# Fitting a minibinder to a fungal Ecp2 domain

The surface this binder covered was made mostly of loops: a stretch with exposed aromatic side chains, a neighbouring pair of prolines, and a patch rich in aspartates. It belonged to an Ecp2 effector protein domain-containing protein from Monosporascus. All structures and binding outcomes here came from prediction, and none was measured.

The target sequence: MRHGDTLLLWLMTIANVCTGTSIGWSNFHEEGPKTPRHFAGRYTVVPLVIRGTIEPGGDVLNFSGTIQEIEAQILKRKPDFEWADFKQFRHSAAQRRESPNDRRAWQKTLCHVQDFPPANRAAVEVMRDDFASRLGAFSIPVGGGGQCVRAGCHQDAAVWLCNDYPGAKERPGYRLAGLVDHILNNEECEVQGYPDLVQGQAFDGEEFSVIVRADTCDGPGRVRREGE

The starting minibinder, 89 residues long: MKLTYDEKKKKYKKKFKKLLEKYVKEGLSDEEFAEELLKIVREIPNPAGMVFEIPVAGNTYMITIYPDKVRVNLYKPDGTAEKMDVPIN

Structure prediction before any mutation:
């Protein structure tokens, strides 16, 4: 039986070749999601900000972060808060909900967009359910010209909203839930062999989209460094 | 007793932070760091999809667990970043 260092060295050499690349650091340039529609570059990532009152006659307040973070902030002030209580402040009557339905609620879905890590399906479903129900009539705003906001994060699953249209848009939770469903229900957006992991981007017919990906929910208001 | 997601996240964030501090301050090789990283990941029940953000020594490390690899991103104060991909076999 062979016990020599020659055998161990040979096996170690073969194992290195069979296991692939060496471990090490390489340069990394994390950029915002690519826009496939009408920008050659990247979306601009900005914080979600909502403005309004949380009780009748109250002061107009600004909140920033994901819907979960904003809700937690509001509940500290008003423990019985429900999203129906939130009265959004709008600067003009021209700022309104989406137009009537000559535009499609869904146009296309891209799966495995860029190198984004896939999200846990169950956590995404929790957020989809919240968007469809208690946030169903609540409109979430996104600035135009290629901006993205992170609207939801739950157990390291994130829902990003992106707007390729030049002007600002807002979408009610029920429309966001529908776009998330186009990712959840698309088998190509699953990780092969891991149906509990999903990743993708679903577009409506008005240059607005949602991205489902993994992302840490920990951190100071979910804000990533701009321009990465 | 089964850990909640938040308890799981906190438990393993602490383990990753201790490993990163050892790596940065005691000079583990990249291979030694990667081996220890995988030991922690293999302890985690259902680890894929978890993402950890850990500040150490003025840098920010992000550990993202894919089904077949662990990615570590290193974000430096000068705005540059690096990555290390550690396969899960």
């Amino acid at each position: 039986m062979r016990h020599g260092d020659t055998l161990l060295l040979w096996l170690m050499t073969i194992a290195n070749v069979c296991t692939g690349t060496s471990i090490g650091w390489s340069n990394f340039h994390e950029e915002g999601p690519k826009t496939p529609r009408h920008f050659a570059g990247r979306y601009t990532v900005v914080p979600l900000v909502i403005r309004g009152t949380i009780e009748p006659g109250g002061d107009v307040l600004n909140f920033s972060g994901t819907i979960q973070e904003i809700e937690a902030q509001i509940l500290k002030r008003k423990p019985d808060f429900e999203w129906a209580d939130f009265k959004q402040f709008r600067h003009s009557a021209a700022q309104r909900r989406e137009s009537p339905n000559d535009r499609r609620a869904w146009q296309k879905t891209l799966c495995h967009v860029q190198d984004f890590p896939p999200a846990n399906r169950a956590a995404v479903e929790v957020m989809r359910d919240d968007f469809a129900s208690r946030l169903g009539a609540f409109s979430i705003p996104v600035g135009g010209g290629g901006q993205c906001v992170r609207a939801g994060c739950h157990q390291d699953a994130a829902v990003w909203l992106c707007n390729d249209y030049p002007g600002a848009k807002e979408r009610p939770g029920y429309r966001l839930a529908g776009l998330v469903d186009h990712i959840l229900n698309n088998e190509e957006c699953e990780v092969q062999g891991y149906p509990d992991l999903v990743q993708g981007q679903a577009f409506d017919g008005e240059e607005f989209s949602v991205i489902v990906r993994a992302d840490t929910c920990d951190g100071p208001g979910r804000v990533r460094r701009e321009g990465e | 007793m089964k850990l909640t997601y938040d308890e799981k996240k906190k438990k393993y964030k602490k383990k990753f932070k201790k490993l990163l501090e050892k790596y940065v301050k005691e000079g583990l090789s990249d291979e030694e760091f990667a081996e220890e990283l995988l030991k922690i990941v293999r302890e985690i029940p259902n680890p894929a999809g978890m993402v950890f953000e850990i500040p150490v020594a003025g840098n920010t490390y992000m550990i993202t667990i894919y089904p077949d690899k662990v990615r570590v991103n290193l974000y430096k104060p000068d705005g540059t970043a690096e990555k290390m991909d550690v396969p899960i076999n």

Each candidate made a pair of substitutions in the baseline, meaning the best binder so far. They were carried forward only if predicted binding improved.

## The first strand and the aromatic loop

The first candidate combined Val51Ile and Glu53Gln in the binder's first strand. Val51 had nestled against target Asp156, Ala214, Asp215 and Thr216, while Glu53 only grazed the surface. Predicted affinity was lower. Ile51 kept a backbone hydrogen bond to Asp156 but stopped packing against it, suggesting that the larger side chain fitted less well.

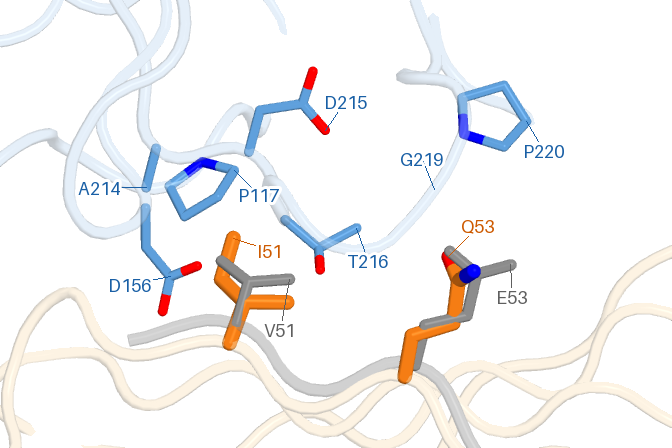
Val51Ile and Glu53Gln near target Asp156 and Thr216, with old side chains gray, new ones orange and target residues blue. Each close-up shows one of several predicted models, with close polar atoms joined by dashes; the text counts only contacts that most of the models share.

Asn73Leu and Glu82Thr changed a third-strand residue resting on target Phe28 and a fourth-strand residue against target Trp25 and Ser26. The pair was predicted to be tolerated. Both new side chains kept those partners, although binder Tyr75 lost its contacts with target Phe28 and Glu30.

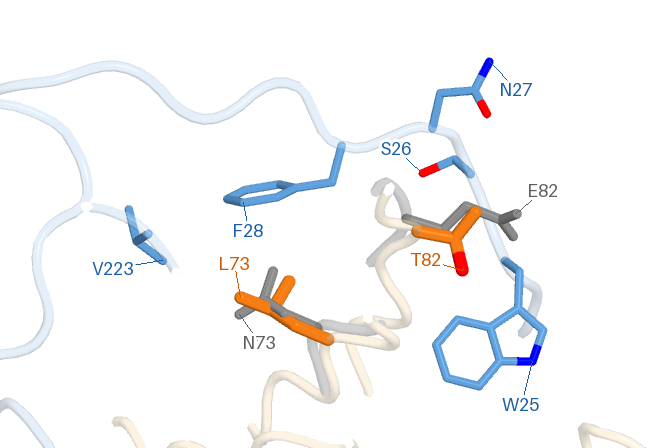
Glu82Thr and Asn73Leu beside target Trp25, Ser26 and Phe28.

Lys76Leu and Gly79Asp lay at the margin, where binder Lys76 had no lasting contact and Gly79 just brushed target Arg225. Predicted affinity was essentially unchanged. Neither replacement engaged the target, so placing an acid near an arginine did not produce a salt bridge.

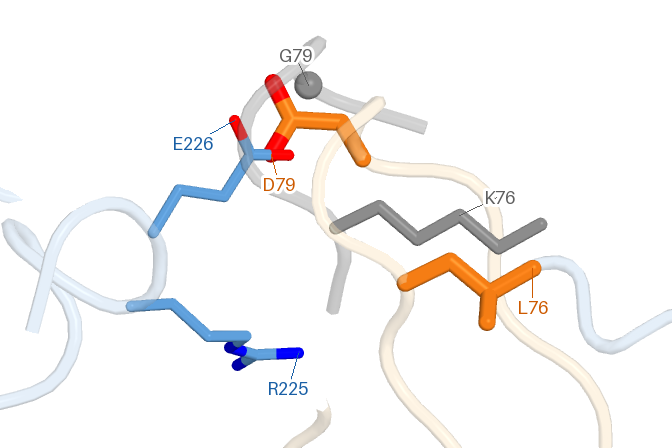
Gly79Asp and Lys76Leu with target Arg225 and Glu226.

Pro77Lys altered a binder loop residue that stood clear of the target, and Met84Leu a fourth-strand residue lying across target Ile23, Gly24 and Trp25. Together they were predicted to be harmless. Leucine covered the same patch, plausibly because it resembles methionine in size and hydrophobicity.

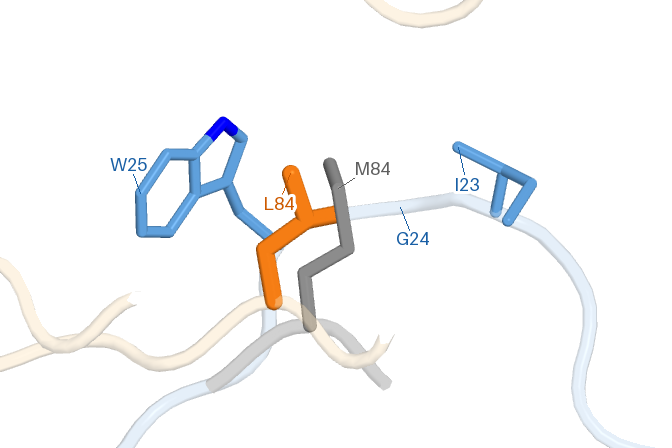
Met84Leu against target Ile23, Gly24 and Trp25.

## Across the binder's sheet

Glu53Pro came with Pro67Val. Binder Glu53 had skimmed target Thr216 and Asp218, and Pro67, in a loop, had leaned on target Tyr194 and Leu197. This candidate was predicted to bind far more weakly. It could not be placed reliably on the target, so any explanation was tentative. Proline lacks the backbone NH that strands use for pairing, and removing the other proline may have loosened its loop.

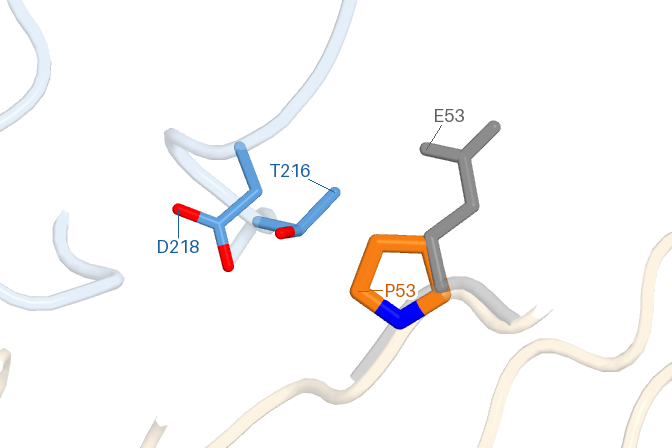
Glu53Pro, with the variant laid onto the earlier design's pose, near target Thr216 and Asp218.

Tyr61Phe and Glu82Leu both involved binder residues touching target Trp25, with Glu82 also meeting Ser26. Predicted binding stayed about level. Both replacements still lay against the tryptophan, and Leu82 traded target Ser26 for Asn27. The tyrosine's hydroxyl and the glutamate's charge appeared dispensable.

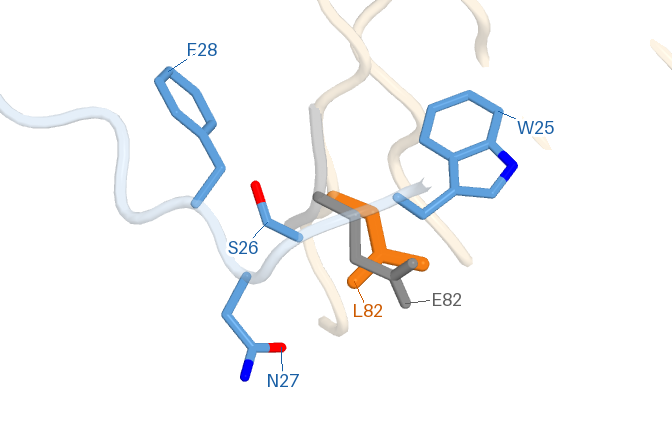
Glu82Leu beside target Trp25, Ser26 and Asn27.

Glu31Asp shortened a second-helix residue at the fringe of target Ile23. Its companion, Lys83Arg, changed a fourth-strand residue that paired backbones with target Ser26 and rested on Phe28. Predicted affinity was higher, and this candidate became the baseline. Arg83 preserved those contacts and added a salt bridge to target Asp115, while binder Tyr66 lost its hydrogen bond to that residue's backbone. Asp31 remained peripheral, making arginine's longer reach the likelier explanation, though neither substitution was tried alone.

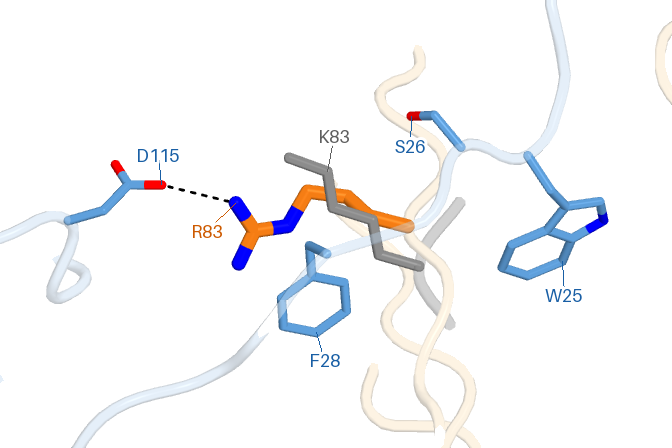
Lys83Arg with target Ser26, Phe28 and Asp115.

## The first helix and the acidic patch

The next candidate carried Tyr5Arg and Pro87Val. In the binder's first helix, Tyr5 had both packed against and hydrogen-bonded to target Gln155 and Asp156, whereas Pro87 scarcely reached target Ile23. The pair was predicted to be very damaging. Arg5 formed a salt bridge with Asp156 but no longer packed against it, and binder Arg83 lost its bridge to target Asp115. A complementary charge apparently could not replace the ring's fit.

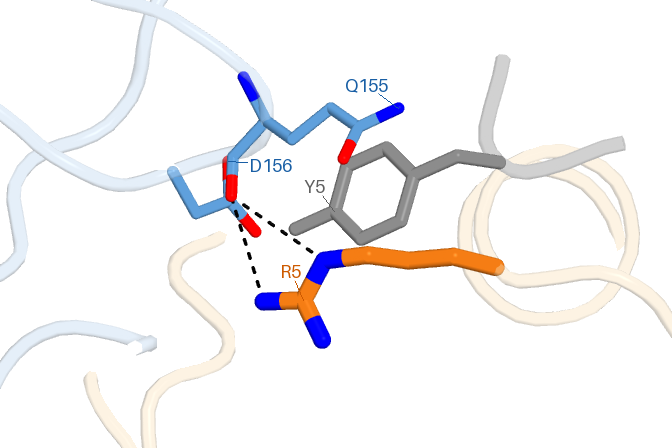
Tyr5Arg beside target Gln155 and Asp156.

Tyr23Trp replaced a first-helix residue that touched and hydrogen-bonded to target Trp25, while Glu53Ser shortened one with only glancing contacts. The candidate was predicted to bind more weakly. Ser53 gained hydrogen bonds to target Asp156 and Thr216, but binder Trp23 lacked the tyrosine's bond. Salt bridges from binder Lys9 to target Asp218 and binder Arg83 to target Asp115 also disappeared, and these losses may have outweighed the gains.

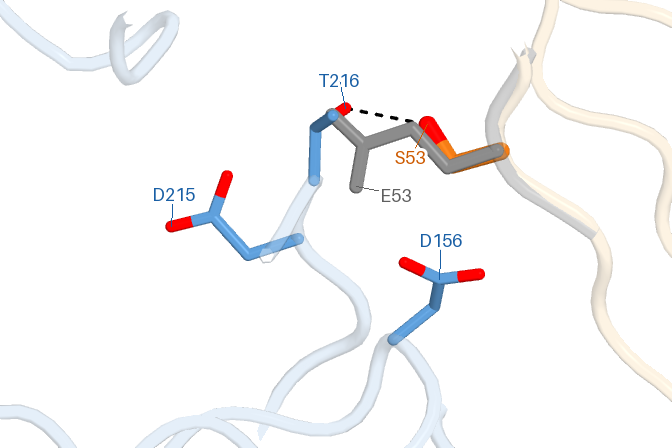
Glu53Ser near target Asp156 and Thr216, with the old binder laid onto the new pose.

## The strands around target Trp25

Arg83Tyr and Met84Leu changed neighbours in the binder, the first spanning target Ser26, Phe28 and Asp115, the second covering target Ile23 through Trp25. Predicted affinity fell. Tyr83 retained the backbone pairing with Ser26 but gave up both Phe28 and the salt bridge. Since Met84Leu had been tolerated in another pair, suspicion fell on the uncharged tyrosine.

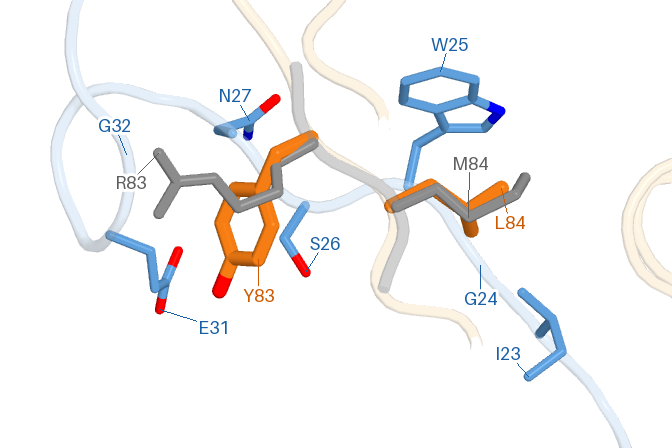
Arg83Tyr and Met84Leu along target Ile23 through Asn27.

Leu74Val, also paired with Met84Leu, trimmed a third-strand side chain that sat against target Trp25. These substitutions were predicted to be harmless. Both positions kept their partners, suggesting that the hydrophobic surface around the tryptophan could accept different shapes.

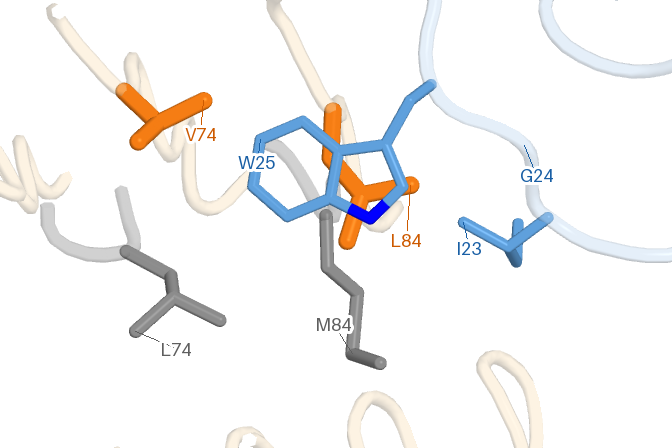
Met84Leu and Leu74Val around target Ile23, Gly24 and Trp25.

## The target's proline pair and its surroundings

Tyr5Val and Tyr66Leu exchanged binder rings for smaller aliphatic groups. Tyr5 had engaged target Gln155 and Asp156, and Tyr66, on the second strand, had covered target Pro117 and Pro118. Predicted affinity was much lower. Val5 made no sustained contact, and Leu66 reached only Pro118. Aromatic faces generally suit proline rings, so either loss could have mattered.

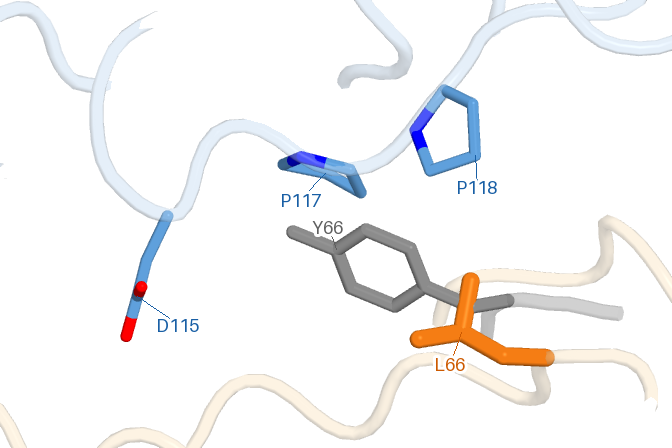
Tyr66Leu beside target Asp115, Pro117 and Pro118.

Pro67Glu and Leu74Pro altered the binder's loop contact with target Tyr194 and Leu197 and its strand contact with target Trp25. The combination was predicted to be very harmful. Glu67 touched target Val191 instead, and although Pro74 still met Trp25, binder Tyr61, Asn73 and Tyr75 lost their packing against the aromatic loop. Proline may have distorted the sheet, and glutamate probably suited the hydrophobic patch poorly.

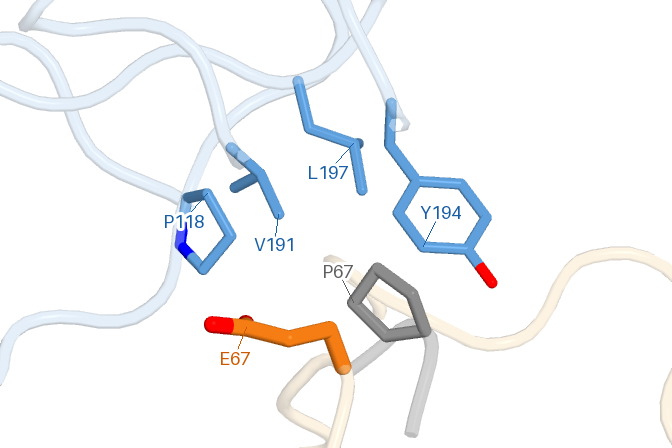
Pro67Glu among target Val191, Tyr194 and Leu197.

Tyr66Phe removed a hydroxyl from the ring over the target's prolines, while Arg83Tyr replaced the side chain reaching target Phe28 and Asp115. This candidate was predicted to bind much more weakly. The binder shifted on the target, with Phe66 still on the prolines but Tyr83 again missing Phe28 and Asp115. The drop exceeded that of the earlier Arg83Tyr candidate, hinting at a role for the hydroxyl that its contacts in the baseline did not reveal.

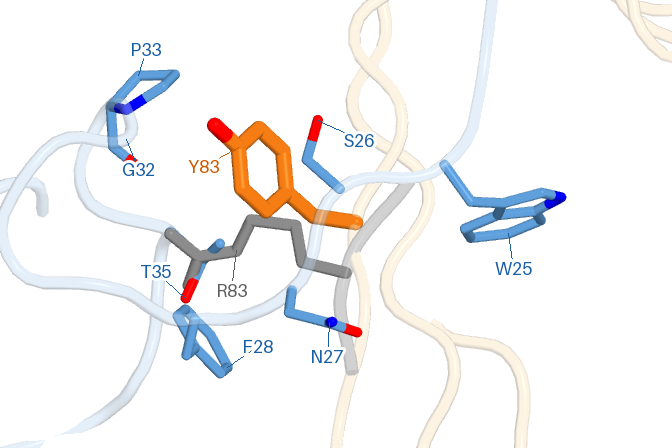
Arg83Tyr near target Ser26, Asn27 and Phe28.

## The fourth strand and its neighbours

Arg83Ile and Met84Leu revisited the binder's salt bridge to target Asp115 and its packing over target Ile23 through Trp25. Predicted affinity dropped steeply. Ile83 kept both the backbone bond to target Ser26 and the contact with Phe28, but could not form a salt bridge, and binder Asn73 came away from Phe28. As with tyrosine, the results pointed to a need for positive charge at position 83.

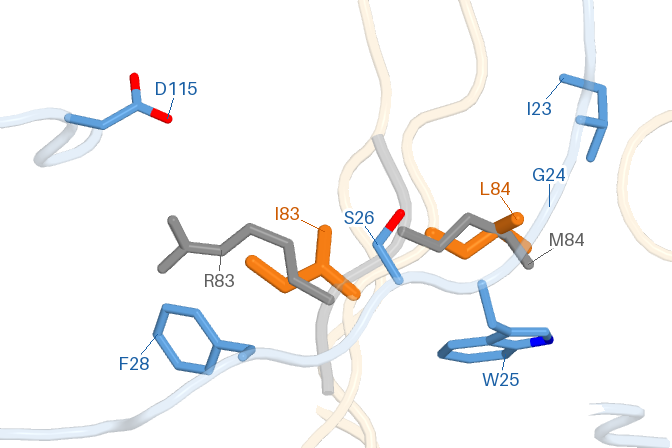
Arg83Ile and Met84Leu with target Trp25, Ser26, Phe28 and Asp115.

Val51Ile returned alongside Ala81Ser. Binder Val51 had occupied the niche beside target Asp156, and Ala81 had paired backbones with target Phe28. The substitutions were predicted to be harmful. Ser81 preserved alanine's contacts, whereas Ile51 lost its hold on target Asp156 and Thr216. Both candidates containing Ile51 had now fared worse, consistent with a space sized for valine.

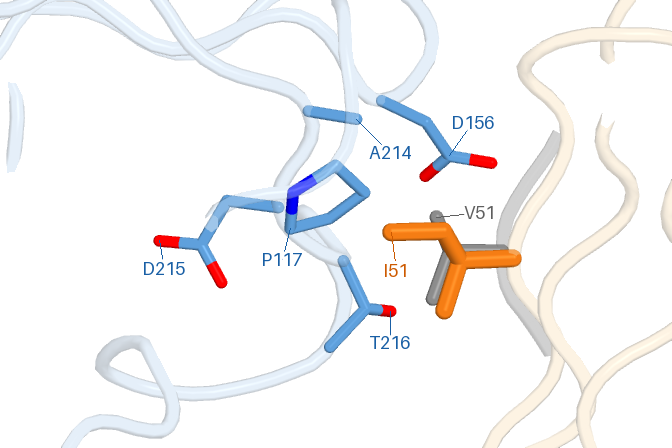
Val51Ile among target Asp156, Ala214, Asp215 and Thr216.

Leu74Met and Asp85Glu lengthened a binder side chain lying against target Trp25 and another that only grazed target Ile23. The candidate was predicted to bind more tightly and became the baseline. Both positions kept the same partners, so the contacts did not explain the gain. Flexible methionine might have settled better against the ring, but a contribution from Glu85 could not be excluded.

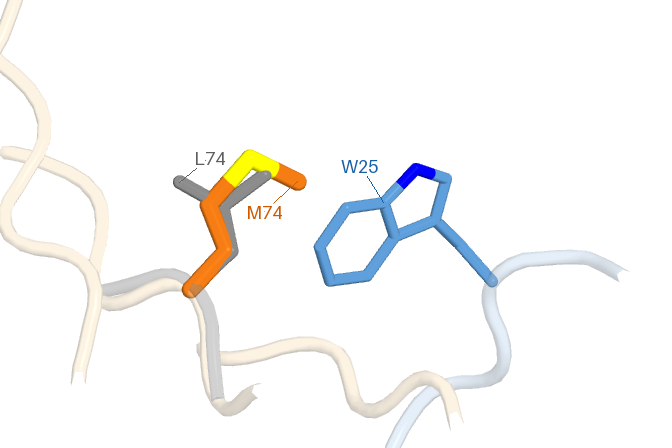
Leu74Met against target Trp25.

Ala81Thr and Glu85Ile put branched side chains at the binder's backbone pairing with target Phe28 and at its faint contact with target Ile23. They were predicted to be tolerated, with no clear gain, and the baseline stood. Thr81 added a hydrogen bond to the backbone of Phe28, perhaps merely replacing one with water, while Ile85 stayed peripheral.

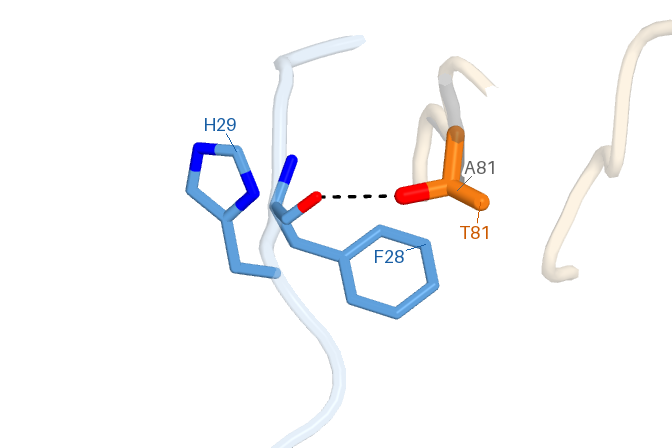
Ala81Thr beside target Phe28 and His29.

## The whole interface

The best design carried Glu31Asp, Leu74Met, Lys83Arg and Asp85Glu. Its predicted affinity was much higher than that of the starting binder, and its interface was modelled with confidence.

Its sequence: MKLTYDEKKKKYKKKFKKLLEKYVKEGLSDDEFAEELLKIVREIPNPAGMVFEIPVAGNTYMITIYPDKVRVNMYKPDGTAERMEVPIN

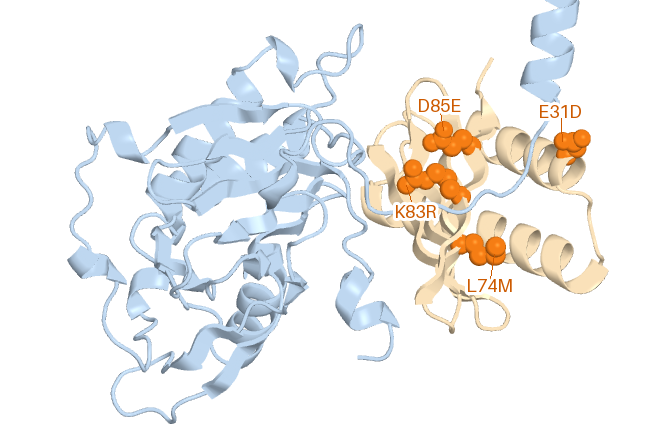
The final complex, with the target pale blue, the binder pale orange and side chains that differ from the start as orange spheres.

The predictions favored a binder whose fourth strand paired backbones with target Ser26 and Phe28 through positions 83 and 81. Arginine served best at 83, where it could both lie against Phe28 and reach target Asp115. Around target Trp25, they favored a hydrogen-bonding tyrosine at binder position 23 and largely hydrophobic side chains at 61, 74 and 84, with some freedom of shape and methionine at 74 in the best design.

Elsewhere, the preferred binder kept Tyr5 against target Gln155 and Asp156, Lys9 beside the acidic patch, a compact Val51, Tyr66 over the proline pair, and Pro67 against target Tyr194 and Leu197. Because substitutions came in pairs, these individual preferences remained inferences. The predictions argued against putting proline into the strands, enlarging Val51, removing the charge at 83, or replacing Tyr5, Tyr66 or Pro67. Binder positions 76, 77, 79 and 82 appeared to leave the most room for variation.